Designing a nanobody against an archaeal type 1 glutamine amidotransferase

Target, a type 1 glutamine amidotransferase from Archaea: MKLLAIENAKGEHLGYFETLAEARGIEVKYRRLWKGDNIEGAMRYDLAVILGGPMSVNEEEKFPYLAEEKSFIKRTIGADKPLLGICLGSQLIASALGAEVYPSKGKGRELGWYPLRLTEEGKKDIALSEFPESFDVFQWHGETFDLPENAILLASSELYKNQAFRIGKSYALQFHFEVTWDMILDWSKGAPEIRDMITRIKDEKLEELNSKAEIFFDRWLEIAGI

Starting nanobody, numbered sequentially along its chain: EVQLVESGGGLVQPGGSLRLSCAASGYTFSTVYTGWYRQAPGKGREFVAAIMPNGDTGYADSVKGRFTISRDNSKNTVYLQMNSLRAEDTAVYYCAALDFDTLKFSYWGQGTQVTVSS

Predicted complex (target, then binder):
Amino acid sequence: MKLLAIENAKGEHLGYFETLAEARGIEVKYRRLWKGDNIEGAMRYDLAVILGGPMSVNEEEKFPYLAEEKSFIKRTIGADKPLLGICLGSQLIASALGAEVYPSKGKGRELGWYPLRLTEEGKKDIALSEFPESFDVFQWHGETFDLPENAILLASSELYKNQAFRIGKSYALQFHFEVTWDMILDWSKGAPEIRDMITRIKDEKLEELNSKAEIFFDRWLEIAGI
Amino acid sequence: EVQLVESGGGLVQPGGSLRLSCAASGYTFSTVYTGWYRQAPGKGREFVAAIMPNGDTGYADSVKGRFTISRDNSKNTVYLQMNSLRAEDTAVYYCAALDFDTLKFSYWGQGTQVTVSS
């Protein structure tokens, strides 16, 4: 079994999902687009994860590989193959399916630990049904997306209705299930007062998230037929 | 315009209790980082307590177990319950909130005086 990790920016890697994949004998291969890798032959992998980054999906002229990612997304979902998009990756899925992606309008950014609430469909979804109706997730975003046609909305936050959706075997998650402590520390370097607040919280937050991330990952593998 | 207004300060004997309030206008507490800082005479401002967007709380070691921060979203108000007060808690207490543009605590109230004296 091979998992392709499409990395859009340095430091936004597969994180805890890499640990989970390796423990299950899944071979992880990176395509680091920020380093000039391409995504040719990406359809040959059993699983694909599109990771986060600081760019907007609307910056295809500056980052031409975003257009290649959108083409890959359309083919993958069209072939009913398993795909996971995280943060920017979720926005790329939404955009590839024709939905608008835009900066938050007067609502602010979500940076740090925020509650997520499952929709009625989220409560029934195989990958999420074991979770409480509301639980904390790690967020680091300033853009949001409209729901694509035929997508099933799974989760919302107080500020952003569209936090997670599913199409077939594919998930788009605005929040970060994959995050590790080192990633949190790295991402928050530019926001030292937020970093200070995050570090005053006990490690239990990340452990609780990791536990849920493991359940989600295993259920997604089941959906994928793996 | 963002305004934070503290209230509830006063004179109290050691071992006593006070409850501080911080009401906001032009700013919504429910999804942001908000906290209490204090400044004793001749000292810099020091962190006291904070409440996170998810409702989790953090405390300075010097107040842990004695002070409790809480938030009432229906009143857009943050509280600091101060129990077992000590002379070293004497300070001006400031409510502060994060500015998402600068990613810093840039919004501050005018402060409320707490004096612990026998």

All structures and binding outcomes here are computed predictions, not measurements.

1. With the starting nanobody as the template, what follows from changing Ser30 to Val in CDR1 and Lys104 to Ser in CDR3? Prediction: The pair is harmless but brings no gain, so the template stays. Ser30 hydrogen-bonds to target Glu158, whereas valine, lacking a hydroxyl, only rests against it. Lys104 lies against target Glu193, which the shorter serine hardly reaches. Neither original side chain appears essential.

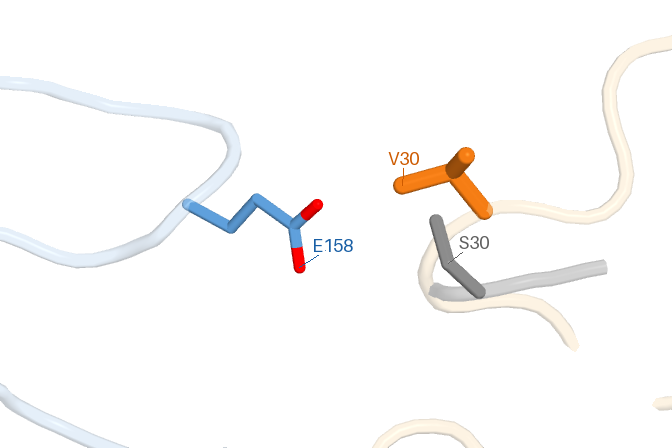
Ser30 to Val beside target Glu158, with the old side chain in gray, the new one in orange and the target in blue. Dashes in these pictures mark polar contacts in a single prediction; the discussion ignores those that don't recur across predictions.

2. What does Tyr33 to Phe do in CDR1? Prediction: Modelled affinity decreases sharply, and the template keeps tyrosine. Both rings sit against target Ile194 and Met197, but only tyrosine has the hydroxyl that hydrogen-bonds to the backbone of target Leu111. Elsewhere, binder Asn54 loses its backbone hydrogen bond with target Trp113, while binder Thr31 gains one to target Tyr114. The hydroxyl probably anchors the ring in a way that hydrophobic contact alone cannot.

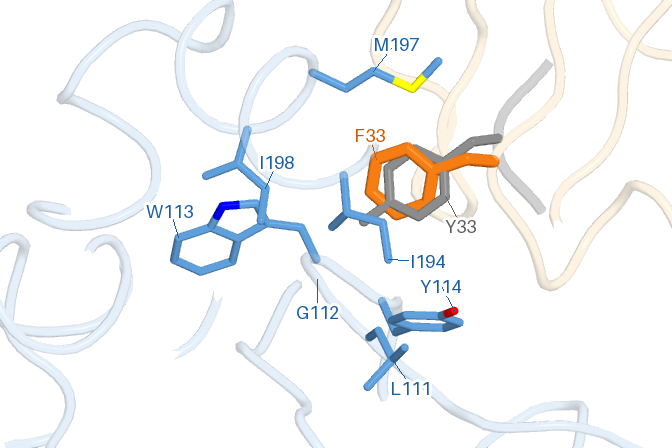
Tyr33 to Phe among target residues including Leu111, Trp113, Ile194 and Met197.

3. How does Thr31 to His in CDR1 fare? Prediction: The variant performs about like the template in silico and is not adopted. Threonine touches target Glu158 and Leu159, while histidine touches only Glu158. Binder Ser30 also loses its hydrogen bond to that glutamate, a second sign that this bond contributes little.

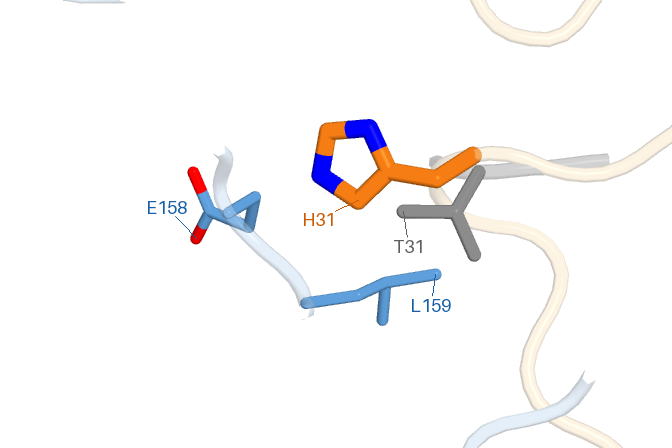
Thr31 to His beside target Glu158 and Leu159.

4. What happens when Thr31 to Trp in CDR1 is combined with Pro53 to Tyr in CDR2? Prediction: The variant underperforms badly in silico and is dropped. In the template, Thr31 meets target Glu158 and Leu159, and Pro53 lies against target Tyr114. The variant cannot be placed reliably on the target, so its contacts are unknown. Two large aromatic groups may overcrowd a surface that suits compact residues, but neither substitution can be blamed alone.

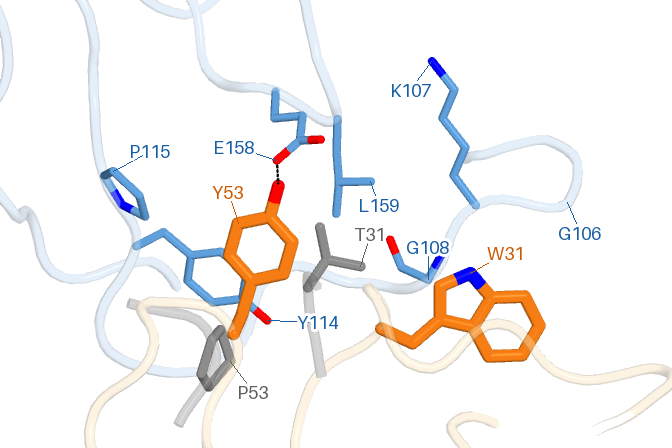
Thr31 to Trp and Pro53 to Tyr near target residues including Tyr114, Pro115, Glu158 and Leu159.

5. What is the effect of Pro53 to Ile in CDR2? Prediction: Computed affinity is essentially unchanged, and proline stays. Isoleucine takes over the contact with target Tyr114, as suits an aliphatic group beside an aromatic ring. Binder Phe100 gains contact with target Ile194, while binder Thr31 leaves target Glu158 and binder Asn54 loses its backbone bond with target Trp113. These shifts may be minor or may offset one another.

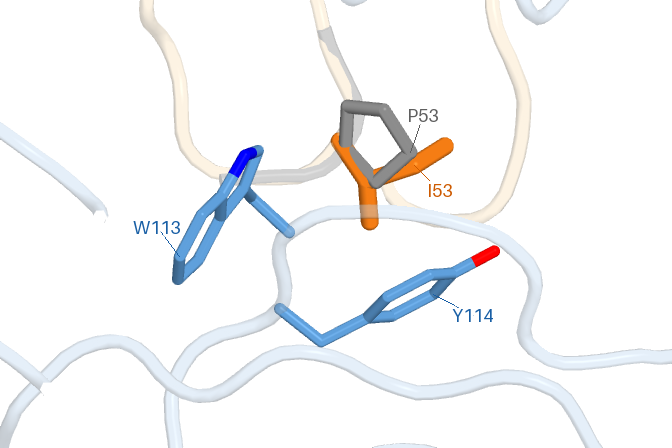
Pro53 to Ile beside target Trp113 and Tyr114.

6. How does Ser30 to Tyr in CDR1 compare with the template? Prediction: The two are about level in silico, so serine remains. The hydrogen bond to target Glu158 gives way to simple packing against the same residue. With both valine and tyrosine tolerated, binder position 30 seems to have room to spare and no strict chemical requirement.

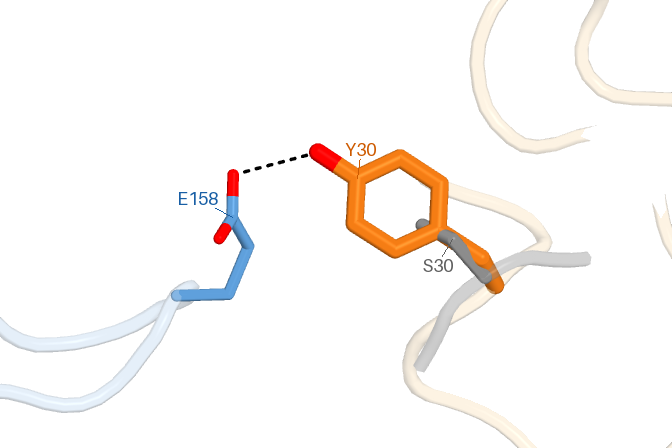
Ser30 to Tyr beside target Glu158.

7. What comes of Asn54 to Tyr in CDR2? Prediction: The substitution is very harmful and is not kept. Asparagine fits against target Trp113, Tyr114 and Asp136, hydrogen-bonding to Asp136 and, backbone to backbone, to Trp113. Tyrosine makes neither bond and lies instead against target Tyr114, Pro115 and Glu158. Binder Ser30 and Thr31 lose their interactions with that glutamate, and binder Phe47 parts from target Met197. The ring is probably too large for the original site, and its relocation seems to disturb the wider interface.

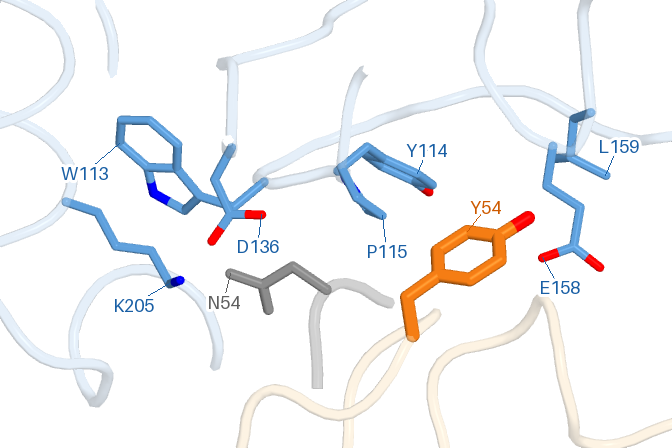
Asn54 to Tyr among target residues including Trp113, Tyr114, Pro115, Asp136 and Glu158.

8. What does Phe105 to Arg do in CDR3? Prediction: Expected affinity decreases greatly, and phenylalanine stays. Phe105 rests against target Glu193 and Met197 and makes a backbone hydrogen bond to Glu193. Arginine could in principle pair with the glutamate, but no dependable bound arrangement emerges. A flexible, charged side chain may be a poor replacement for a flat, nonpolar ring on this target helix.

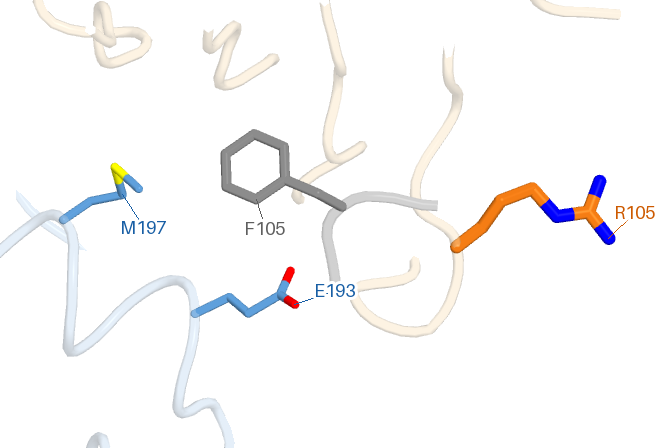
Phe105 to Arg, with the variant laid onto the template's pose, beside target Glu193 and Met197.

9. How do Thr31 to Val and Tyr33 to Gln fare together in CDR1? Prediction: The variant underperforms by a wide margin in silico and is set aside. Valine, similar in shape to threonine, preserves the contacts with target Glu158 and Leu159. Glutamine still touches target Met197 but loses Ile194 and the bond to Leu111, and binder Met52 loses target Ile201. The contacts point toward position 33, although this pair cannot separate the two effects.

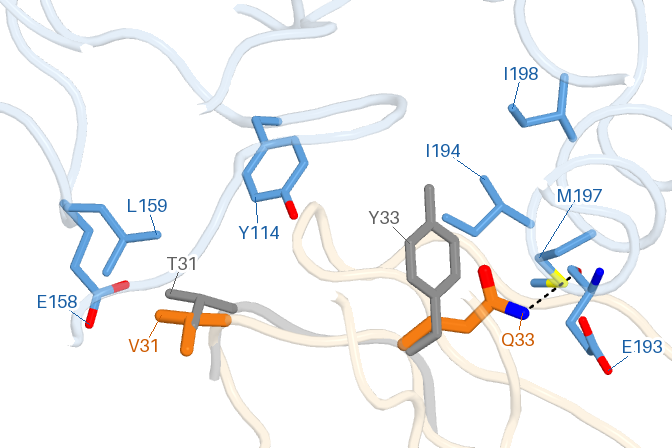
Thr31 to Val and Tyr33 to Gln among target residues including Glu158, Leu159, Ile194 and Met197.

10. What does Tyr33 to Gln do alone? Prediction: It is harmful, though less so than the pair, and tyrosine is retained. Glutamine hydrogen-bonds to the target backbone at Glu193 instead of Leu111, keeping Met197 but not Ile194. Binder Thr31 trades contact with target Glu158 for a backbone bond to target Tyr114, and binder Phe47 leaves target Met197. The new bonds apparently do not replace what tyrosine supplies. The comparison also suggests that Val31 adds a cost alongside Gln33, which its own contacts do not explain.

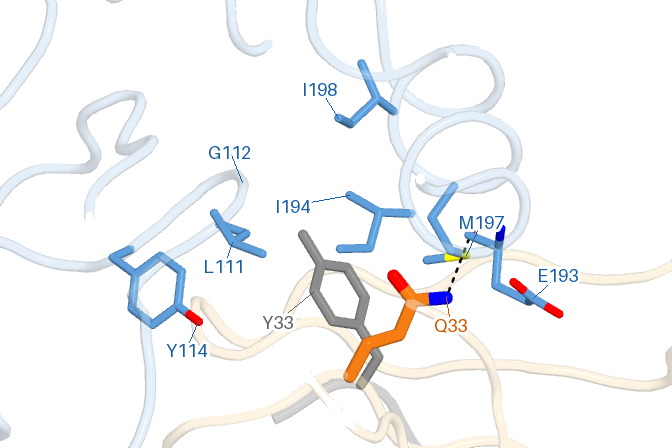
Tyr33 to Gln among target residues including Leu111, Glu193, Ile194 and Met197.

11. What about Tyr33 to His? Prediction: Modelled affinity decreases, and the template is unchanged. The smaller, more polar ring touches target Met197 but neither contacts Ile194 nor bonds to Leu111. Binder Phe100 picks up target Gly108, while binder Phe47 loses target Met197 and binder Phe105 loses its backbone bond to target Glu193. Phenylalanine, glutamine and histidine all lack the Leu111 bond, which supports its importance, but the contacts leave unclear why phenylalanine fares worst.

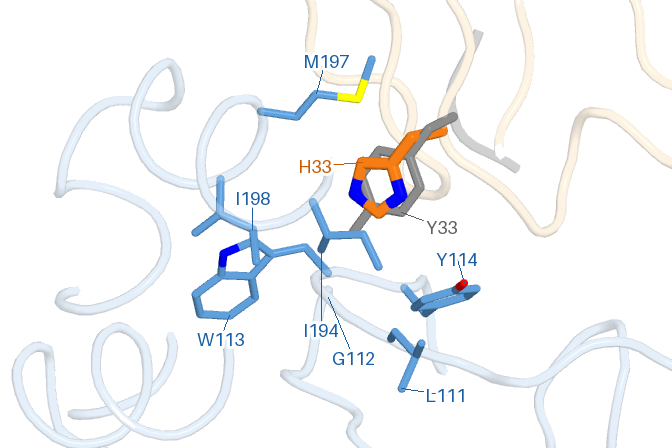
Tyr33 to His among target residues including Leu111, Tyr114, Ile194 and Met197.

12. What results from Tyr33 to Lys in CDR1 with Phe100 to Ala in CDR3? Prediction: The combination is severely harmful and is discarded. It yields no trustworthy model of the complex, so only the old contacts offer clues. Phe100 merely grazes target Arg109 and Tyr114, whereas Tyr33 bonds to target Leu111 and covers Ile194 and Met197. A charge on that hydrophobic patch is a plausible cause, but losing Phe100 could also alter the shape of CDR3.

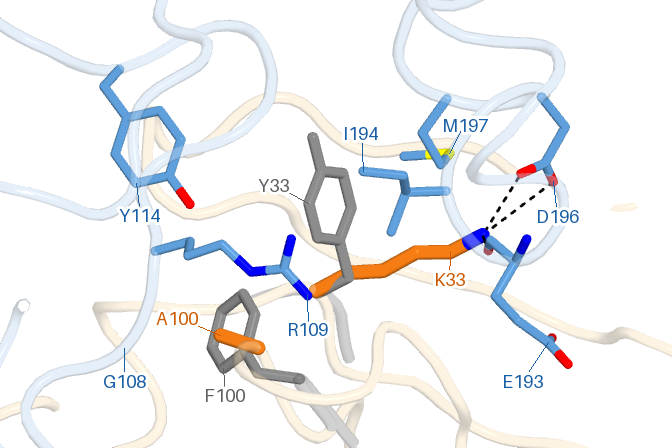
Tyr33 to Lys and Phe100 to Ala near target residues including Arg109, Tyr114, Ile194 and Met197.

13. How does Met52 to Val in CDR2 fare? Prediction: Computed affinity increases, and this variant becomes the template. Methionine spans target Met197 and Ile201, while valine touches only Ile201, so added contact does not explain the gain. A short, branched side chain may fit this hydrophobic surface more easily, with less flexibility to give up on binding.

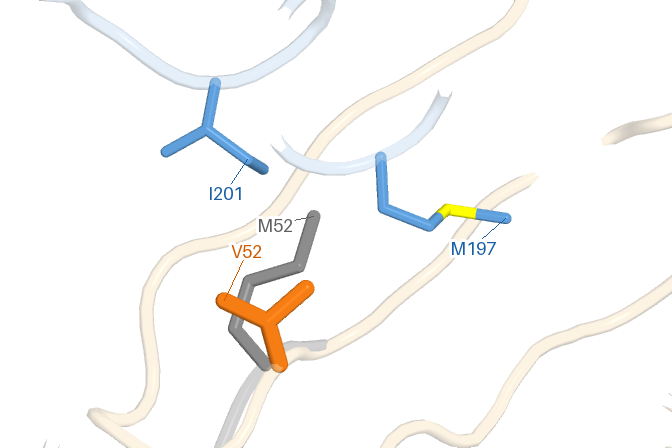
Met52 to Val beside target Met197 and Ile201.

14. On the Val52 template, what follows from Thr28 to Ile in CDR1 and Asn54 to Ser in CDR2? Prediction: The variant outperforms the template in silico, and both substitutions are carried forward. Thr28 has no consistent target contact, and isoleucine only brushes target Glu158 and Leu159. Ser54 keeps the packing and backbone bond with target Trp113 but gives up Tyr114 and Asp136. Binder Asp56 now packs against target Lys205, and binder Tyr59 gains a backbone hydrogen bond to target Arg200, while binder Phe105 leaves target Met197. The smaller serine may let CDR2 settle more closely, but neither substitution is tested alone.

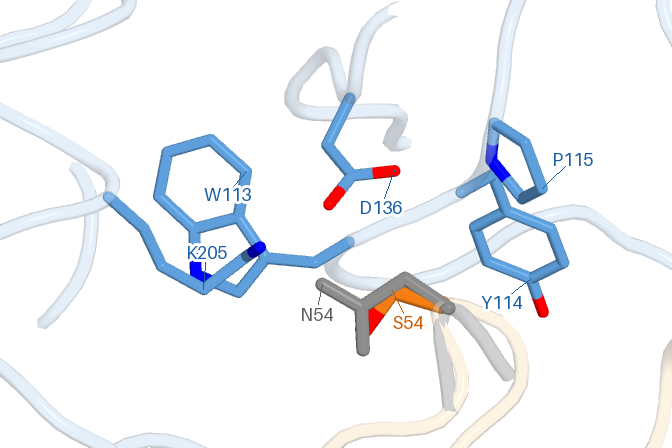
Asn54 to Ser among target residues including Trp113, Tyr114, Asp136 and Lys205.

The best design overall carries Thr28 to Ile, Met52 to Val and Asn54 to Ser. It far outperforms the starting nanobody in silico, and its interface is modelled with confidence.

Final nanobody: EVQLVESGGGLVQPGGSLRLSCAASGYIFSTVYTGWYRQAPGKGREFVAAIVPSGDTGYADSVKGRFTISRDNSKNTVYLQMNSLRAEDTAVYYCAALDFDTLKFSYWGQGTQVTVSS

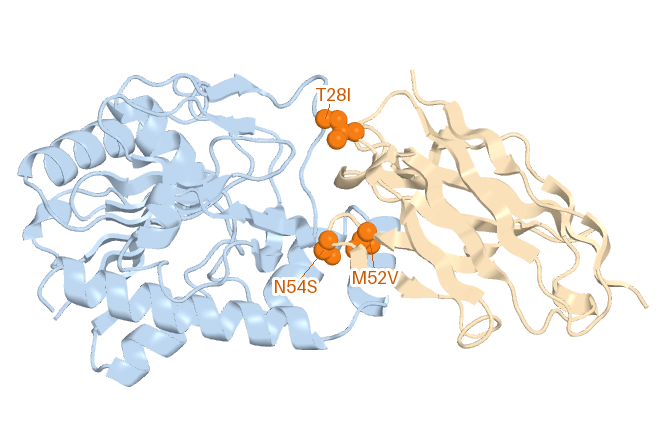
The whole final complex, with the target in pale blue, the binder in pale orange and the side chains that differ from the start as orange spheres.

The predictions favor a binder that covers the target's hydrophobic patch around Ile194 and Met197 while hydrogen-bonding to its backbone at Leu111 and Trp113. Binder Tyr33 links these regions and appears to need both its ring and its hydroxyl. Nonpolar binder residues complete the cover: Leu98 meets target Ile194, while Phe47, Ala50 and, in the final model, Val52 meet target Met197. Binder Phe105 lies against target Glu193, and binder Asp56 forms a salt bridge with target Lys205.

In CDR2, the predictions favor compact side chains: valine at 52, proline or isoleucine at 53, and serine at 54, at least when paired with Ile28. Binder positions 30 and 104 look permissive, and 31 accepts histidine. The changes to avoid are replacing Tyr33, placing tyrosine at 54 or arginine at 105, and putting large aromatic residues at 31 and 53 together.